Engineer: The target is a heme-binding protein from Erysipelotrichales, possibly one domain of a longer chain: MVMAGDKMNEELITFSTFNHSDALDFGLRVIEIAKKEKLKPLRIRVSIDGDIVFQYLMDGKTSDLWLNRKENTVLKTKQSSMNVFNNQDFYKNIVDDENYAICGGGYPLIVANEFKGVFCISGLEHYEDHALIVRVLKEMKNR
The starting binder, an 85-residue minibinder: GLRRLSDETLADASPAVRRAVERFAGGRWDGFLLSMRERPDGRRYALRNPEEGVDIFIFESLDRRVADVRVFSPDDEREDRITVD
Where does the binder sit?

Analyst: On a patch with three characters. Target Asp96, Asp97 and Glu98 form an acidic loop; Arg69, Lys70 and Arg43 bring positive charge; Leu65, Trp66, Phe85, Ile102, His126 and Tyr127 offer greasy or aromatic surface. The structures and the outcomes are all computed, so every binding effect here is a prediction, not a measurement.

Engineer: Trial 1 is Ala46 to Tyr. Binder Ala46, in strand 2, rests against target Asp96. Is the variant predicted to be a weaker or stronger partner?

Analyst: Weaker, by a large predicted margin. The model finds no reliable way to dock it, so there are no new contacts to read. Tyrosine's bulk may not fit where alanine did.

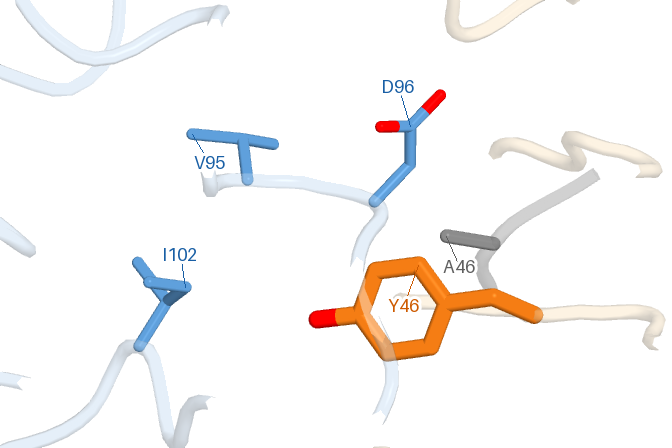
Ala46 to Tyr near target Val95, Asp96 and Ile102, with the old side chain gray, the new one orange and the target blue. These views use one predicted model apiece and draw its polar contacts as dashes; the text goes by what most predictions agree on, which may be fewer bonds.

Engineer: Trial 2 pairs Pro50 to Leu with Phe57 to Leu. Pro50, in a loop, touches target Phe85 and His126; Phe57, in strand 3, covers Asp96, Asp97 and Glu98. Predicted binding: up, down or flat?

Analyst: Down, far down, with no dependable docking. Leucine lacks phenylalanine's aromatic ring, which may matter at 57, but the pair can't be separated.

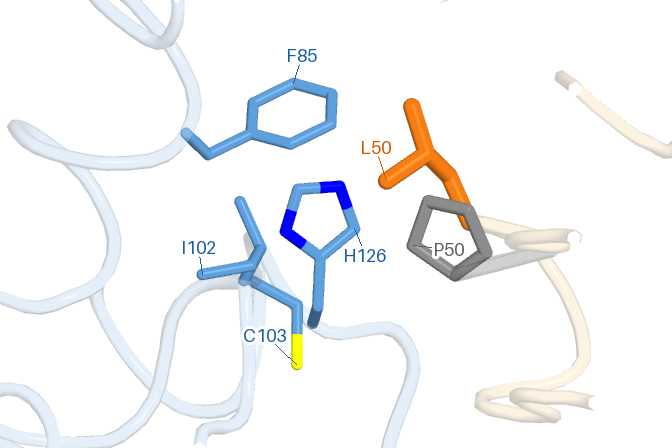
Pro50 to Leu, laid onto the earlier design's pose, near target Phe85, Ile102, Cys103 and His126.

Engineer: Trial 3 joins Arg48 to Gln with Phe72 to Leu. Arg48, in strand 2, hydrogen-bonds to the backbone of target Val95 and Tyr100 and lies along Ile102, despite having Arg69 close by. Phe72, in strand 4, covers Leu65, Trp66, Arg69 and Glu98. Claim: this is predicted to bind better than the reference. Agree?

Analyst: Disagree; it is predicted to bind far worse, and the interface can't be modelled with confidence. Both replacements are smaller, so lost reach and coverage are plausible causes, in unknown shares.

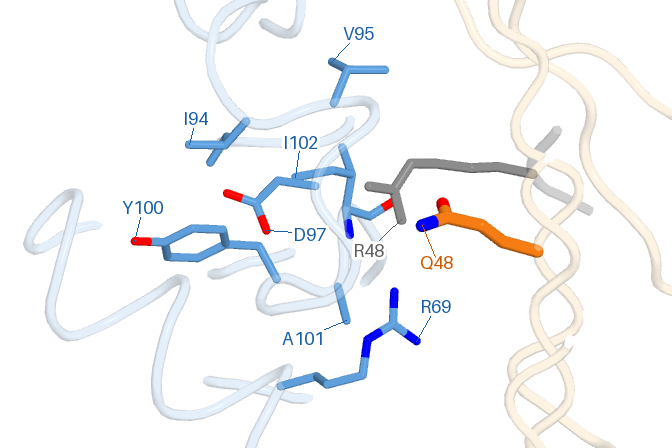
Arg48 to Gln near target Arg69, Ile94, Val95, Asp97, Tyr100, Ala101 and Ile102.

Engineer: Trial 4 is Arg37 to Tyr plus Gly53 to Trp. Arg37, in strand 1, forms a salt bridge with target Asp96 and hydrogen-bonds to the backbone of Lys92. Gly53, in a loop, only grazes Trp66. Is an increase in affinity expected?

Analyst: No; a large decrease is expected, again without a trustworthy complex. Tyrosine can't replace arginine's positive charge beside Asp96, though the tryptophan could equally be at fault.

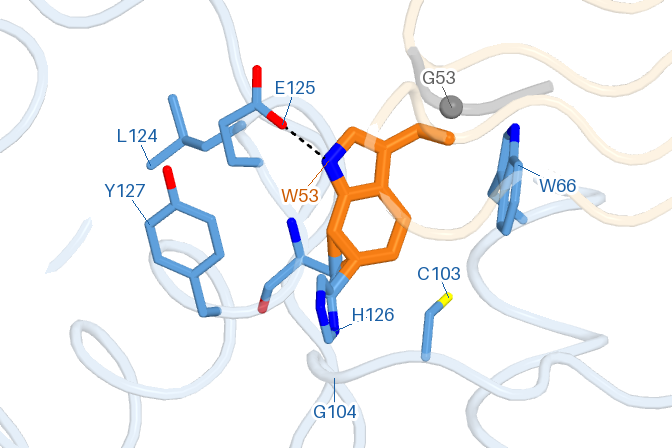
Gly53 to Trp near target Trp66, Cys103, Gly104, Leu124, Glu125, His126 and Tyr127.

Engineer: Trial 5 combines Glu51 to Met with Gly53 to Glu, both in that loop. Glu51 has slight contact with target Glu125, and Gly53 with Trp66. Quick check on predicted binding: gain, loss or wash?

Analyst: Gain, a plain one in the predictions. Met51 now lies against target Tyr127, while Glu53 sits near Asp129, a like charge that looks unhelpful. Swapping an acid beside Glu125 for a greasy side chain may help, but the pair is untested separately. Met51 and Glu53 carry forward into the reference.

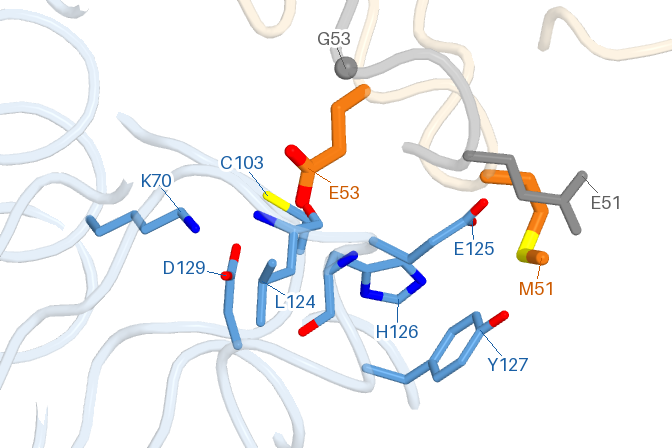
Glu51 to Met and Gly53 to Glu near target Lys70, Cys103, Leu124, Glu125, His126, Tyr127 and Asp129.

Engineer: Trial 6 is Asp55 to Ile with Asp75 to Asn. Asp55, in strand 3, forms a salt bridge with target Arg69 and touches Trp66; Asp75, in a loop, forms one with Lys61. What's the likely effect?

Analyst: Likely a large loss in predicted binding, with no firm placement on the target. Both substitutions remove a negative charge that faced a positive one, a plausible shared cause.

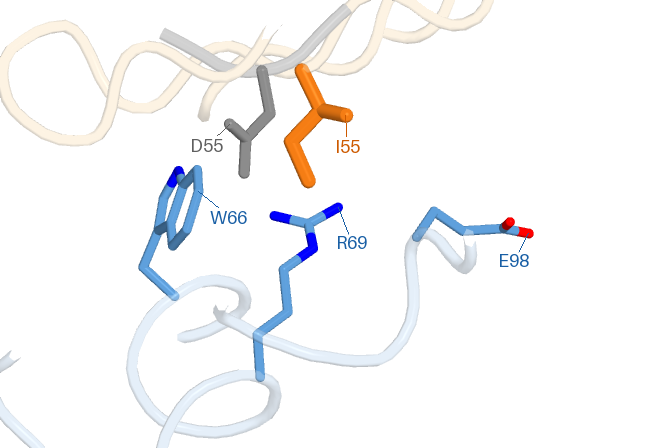
Asp55 to Ile near target Trp66, Arg69 and Glu98.

Engineer: Trial 7 is Phe72 to Trp alone. Phe72 still covers target Leu65, Trp66, Arg69 and Glu98. Weaker or stronger, by prediction?

Analyst: Much weaker, it appears, and the modelled docking is unreliable. Tryptophan keeps the aromatic character, so its extra size is the likelier problem.

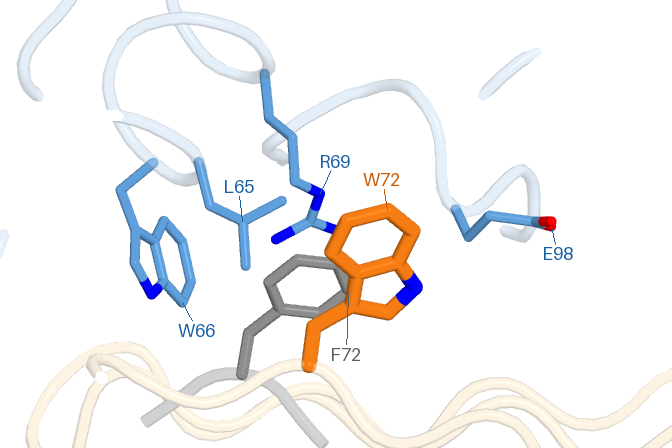
Phe72 to Trp near target Leu65, Trp66, Arg69 and Glu98.

Engineer: Trial 8 is Phe72 to Tyr with Asp75 to Ala. Phe72 has the same four partners, and Asp75 its salt bridge with target Lys61. Predicted binding: up, down or flat?

Analyst: Down, by a wide margin, with no credible complex. Alanine gives up the charge facing Lys61, and tyrosine adds a polar group to a largely greasy contact. Either could contribute.

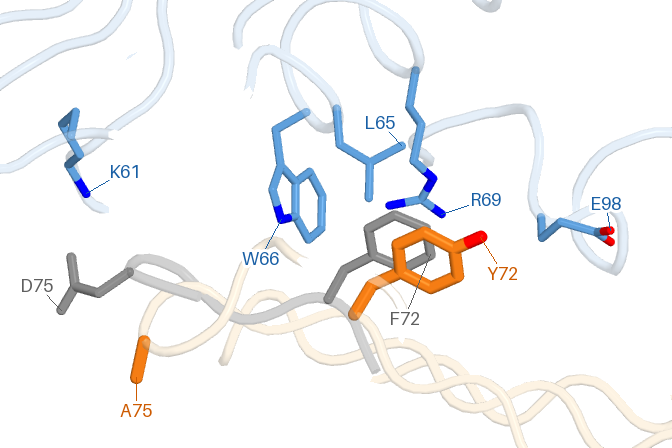
Phe72 to Tyr and Asp75 to Ala near target Lys61, Leu65, Trp66, Arg69 and Glu98.

Engineer: Trial 9 is Arg37 to Tyr with Arg44 to Phe. Arg37 holds its salt bridge with target Asp96; Arg44, in strand 2, merely brushes that residue. Claim: the predictions favor this over the reference. Agree?

Analyst: Disagree; they put it far behind, with the docking unresolved. Two positive charges leave an acidic area, which may be the cost, but neither substitution is isolated.

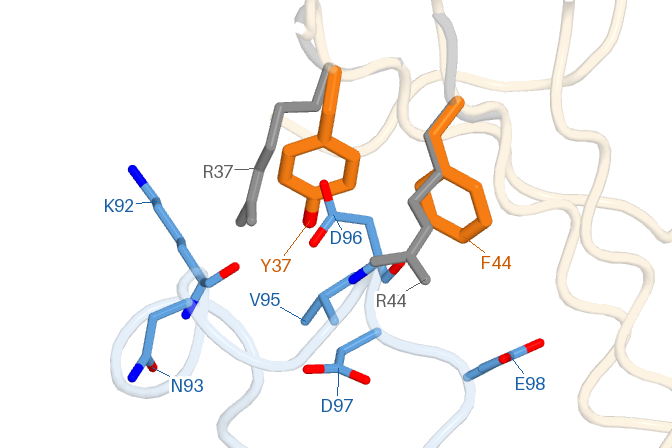
Arg37 to Tyr and Arg44 to Phe, laid onto the earlier design's pose, near target Lys92, Asn93, Val95, Asp96, Asp97 and Glu98.

Engineer: Trial 10 is Phe59 to Trp with Arg70 to Ala. Phe59, in strand 3, has marginal contact with target Glu98, while Arg70, in strand 4, forms a salt bridge with it. Is higher affinity expected?

Analyst: No; a large decrease is expected, and no convincing interface emerges. Alanine can't pair with Glu98, which may explain much of it, though Trp59 remains a possible contributor.

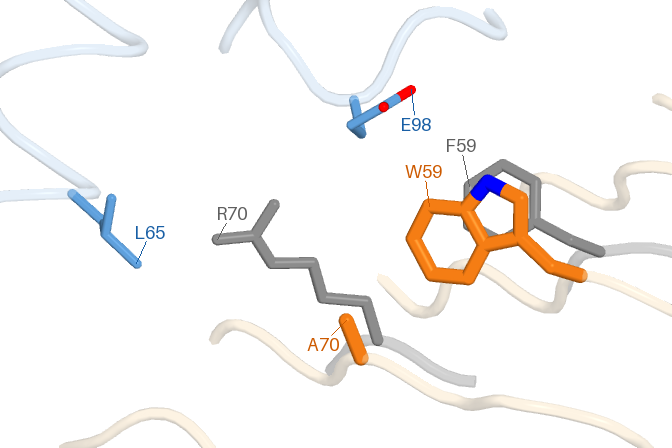
Phe59 to Trp and Arg70 to Ala near target Leu65 and Glu98.

Engineer: Trial 11 is Ala46 to Lys, placing a positive charge where alanine meets target Asp96. Predicted gain, loss or wash?

Analyst: Loss, a large one, with no stable answer for how it docks. Opposite charge doesn't rescue this position. Like tyrosine, lysine is much larger than alanine, so limited room fits both results.

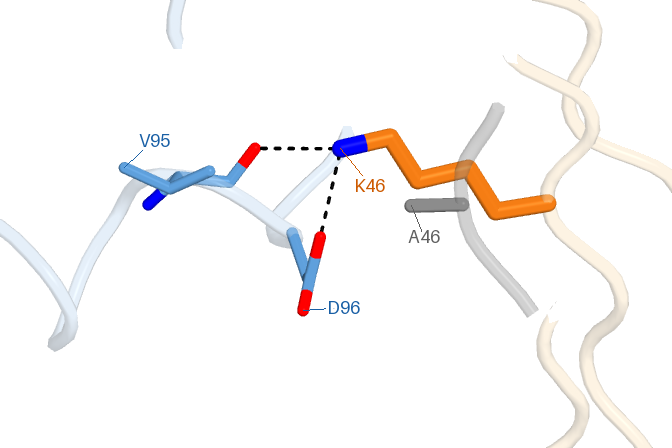
Ala46 to Lys near target Val95 and Asp96.

Engineer: Trial 12 is Arg48 to Val alone. Arg48 now hydrogen-bonds to the backbone of target Val95, Asp97 and Tyr100, and still lies along Ile102. What's the likely effect?

Analyst: Likely a plain loss in predicted binding. Val48 keeps no lasting contact with the target. Valine is shorter and can't form arginine's side-chain hydrogen bonds, which probably outweigh the discomfort of nearby Arg69.

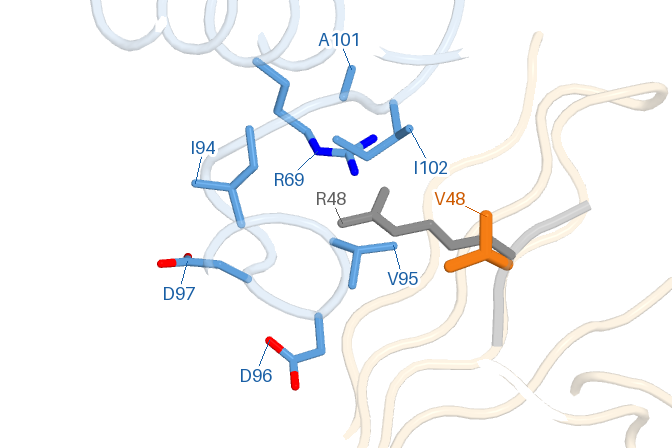
Arg48 to Val near target Arg69, Ile94, Val95, Asp96, Asp97, Ala101 and Ile102.

Engineer: Trial 13 is Ala46 to Tyr with Arg48 to Thr. Ala46 rests on target Asp96, and Arg48 has the contacts just described. Weaker or stronger, by prediction?

Analyst: Far weaker, it appears, with no believable arrangement. Tyr46 already failed in the predictions alone, and threonine is too short to replace arginine's reach, so the result is consistent with both earlier patterns.

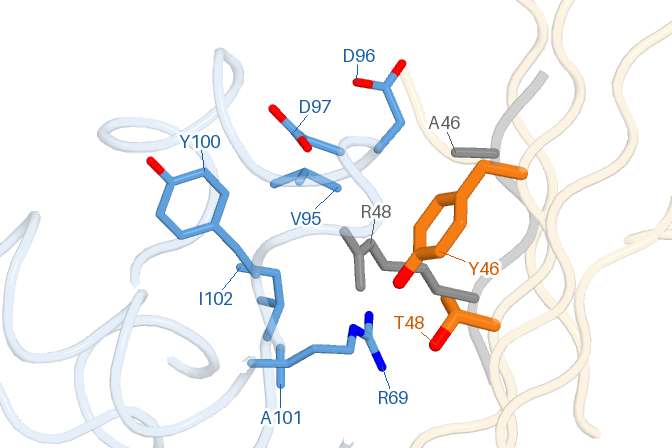
Ala46 to Tyr and Arg48 to Thr near target Arg69, Val95, Asp96, Asp97, Tyr100, Ala101 and Ile102.

Engineer: Trial 14 is Gly1 to Leu with Val54 to Phe. Gly1, at the start of the chain, and Val54, in strand 3, have no lasting target contact. Predicted binding: up, down or flat?

Analyst: Up, by a large predicted margin. Yet Leu1 only skims target Asp89 and Lys92, and Phe54 only skims Trp66. Elsewhere, Arg44 now meets Asp96, and the backbones of Pro50 and Glu53 gain hydrogen bonds to His126 and Trp66. These contacts don't fully explain so large a gain, nor show which substitution drives it. Leu1 and Phe54 join the reference.

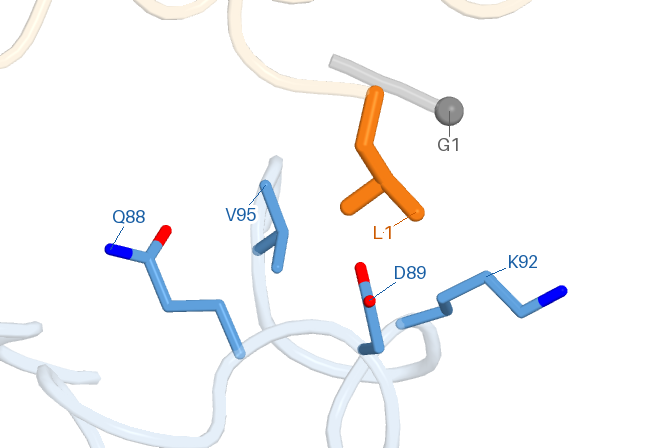
Gly1 to Leu near target Gln88, Asp89, Lys92 and Val95.

Engineer: Trial 15 is Leu33 to Trp with Phe72 to Trp. Leu33, in strand 1, has no steady contact; Phe72 covers target Leu65, Trp66 and Arg69. Claim: it's predicted to beat the reference. Agree?

Analyst: Disagree; it is predicted to bind worse. Trp72 keeps those partners and adds Glu98, but Asp75 loses backbone hydrogen bonds to Arg43 and Thr62. Extra contact from a larger ring may come at its neighbors' expense, though Trp33 could share the blame.

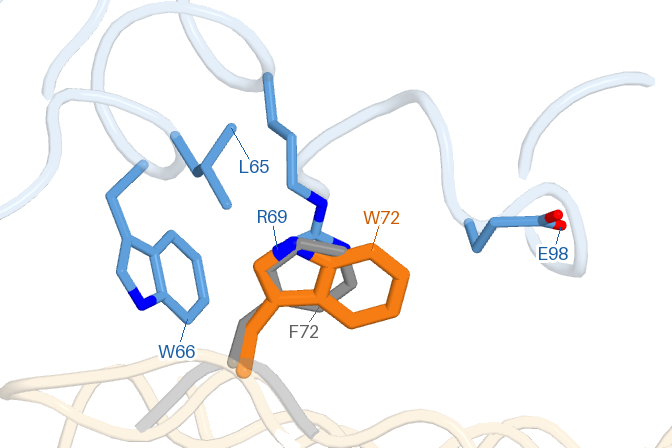
Phe72 to Trp near target Leu65, Trp66, Arg69 and Glu98.

Engineer: Trial 16 is Phe54 to Ile with Phe72 to Trp. Phe54 lightly touches target Trp66, and Phe72 has the partners just named. Is an increase in affinity expected?

Analyst: No; a large decrease is expected, with the docking left uncertain. Trp72 has now lost ground in every predicted setting, while Ile54 gives up an aromatic ring. Their shares are unknown.

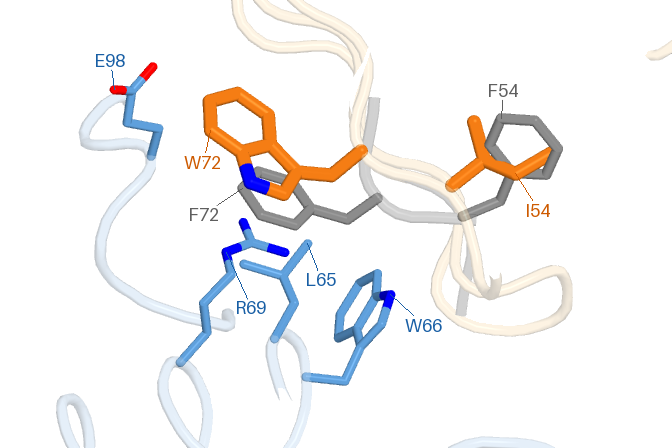
Phe54 to Ile and Phe72 to Trp near target Leu65, Trp66, Arg69 and Glu98.

Engineer: Trial 17 is Glu77 to Ile alone. Glu77, in strand 5, lies against target Leu65. Predicted gain, loss or wash?

Analyst: Gain, a plain one by prediction. Ile77 keeps the Leu65 contact, and a greasy side chain suits leucine better than a charged one, the likely reason. Around it, Glu53 trades its salt bridge with Lys70 for one with Arg43, and Arg70 and Phe72 both touch Glu98. Ile77 enters the reference.

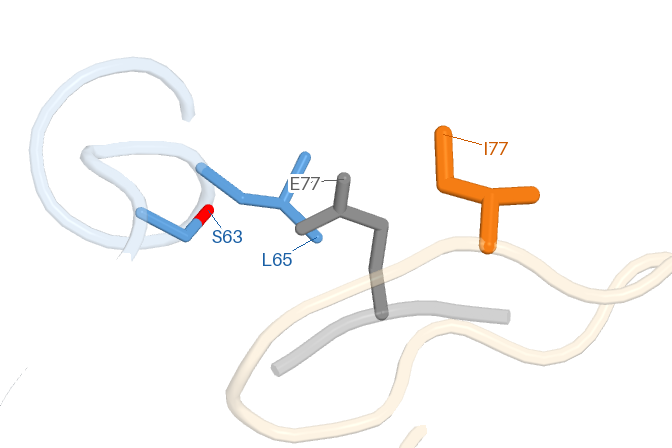
Glu77 to Ile near target Ser63 and Leu65.

Engineer: Trial 18 is Pro74 to Val with Ile77 to Trp. Pro74, in a loop, makes a backbone hydrogen bond to target Arg43; Ile77 rests on Leu65. What's the likely effect?

Analyst: Likely a large loss in predicted binding. Val74 keeps its hydrogen bond and adds Gly123, and Trp77 still meets Leu65. However, Glu53 and Asp75 lose their salt bridges with Arg43, and Asp75 its hydrogen bond to Thr62. Trp77's bulk may disturb this corner, but Val74 changed too.

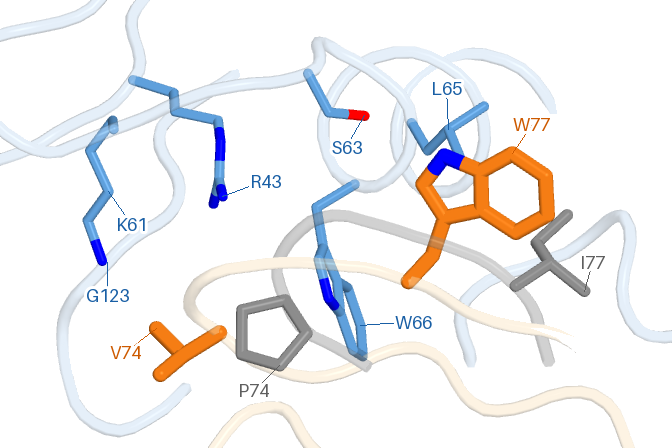
Pro74 to Val and Ile77 to Trp near target Arg43, Lys61, Ser63, Leu65, Trp66 and Gly123.

Engineer: Which design stands as the overall best?

Analyst: The reference from trial 17, predicted to be far better than the start. It carries Leu1, Met51, Glu53, Phe54 and Ile77: LLRRLSDETLADASPAVRRAVERFAGGRWDGFLLSMRERPDGRRYALRNPMEEFDIFIFESLDRRVADVRVFSPDDIREDRITVD

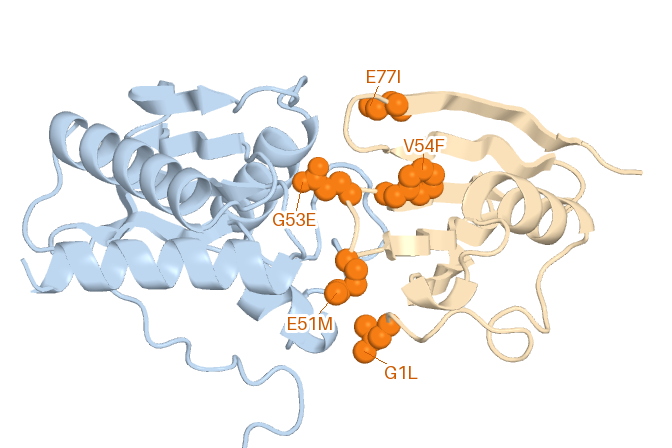
The whole final complex, with the target pale blue, the binder pale orange and the side chains that differ from the start as orange spheres.

Engineer: So what does this target want from a binder?

Analyst: The predictions favor matching each part of the patch. Against the acidic loop, keep arginine at 37 and 70, and phenylalanine at 57; their replacements all lost, but always alongside another substitution. Keep 46 small: tyrosine and lysine each failed there alone. Keep arginine at 48, where valine alone was worse and glutamine and threonine lost in pairs.

Against Arg69, Lys61 and Arg43, the predictions favor aspartate at 55 and 75, though those losses also came from paired substitutions. Phenylalanine suits 72: tryptophan lost alone and in both pairs, and leucine and tyrosine lost in pairs. At 77, isoleucine beats glutamate on its own merits, while tryptophan's failure is clouded by Val74.

Engineer: And the remaining changes?

Analyst: Met51 with Glu53, and Leu1 with Phe54, are favored as pairs; credit within each is unresolved. Broadly, avoid bulk at 46 and 72, and avoid giving up charges that face an opposite charge on the target. Extra contacts alone don't guarantee a better prediction, as trials 15 and 18 show.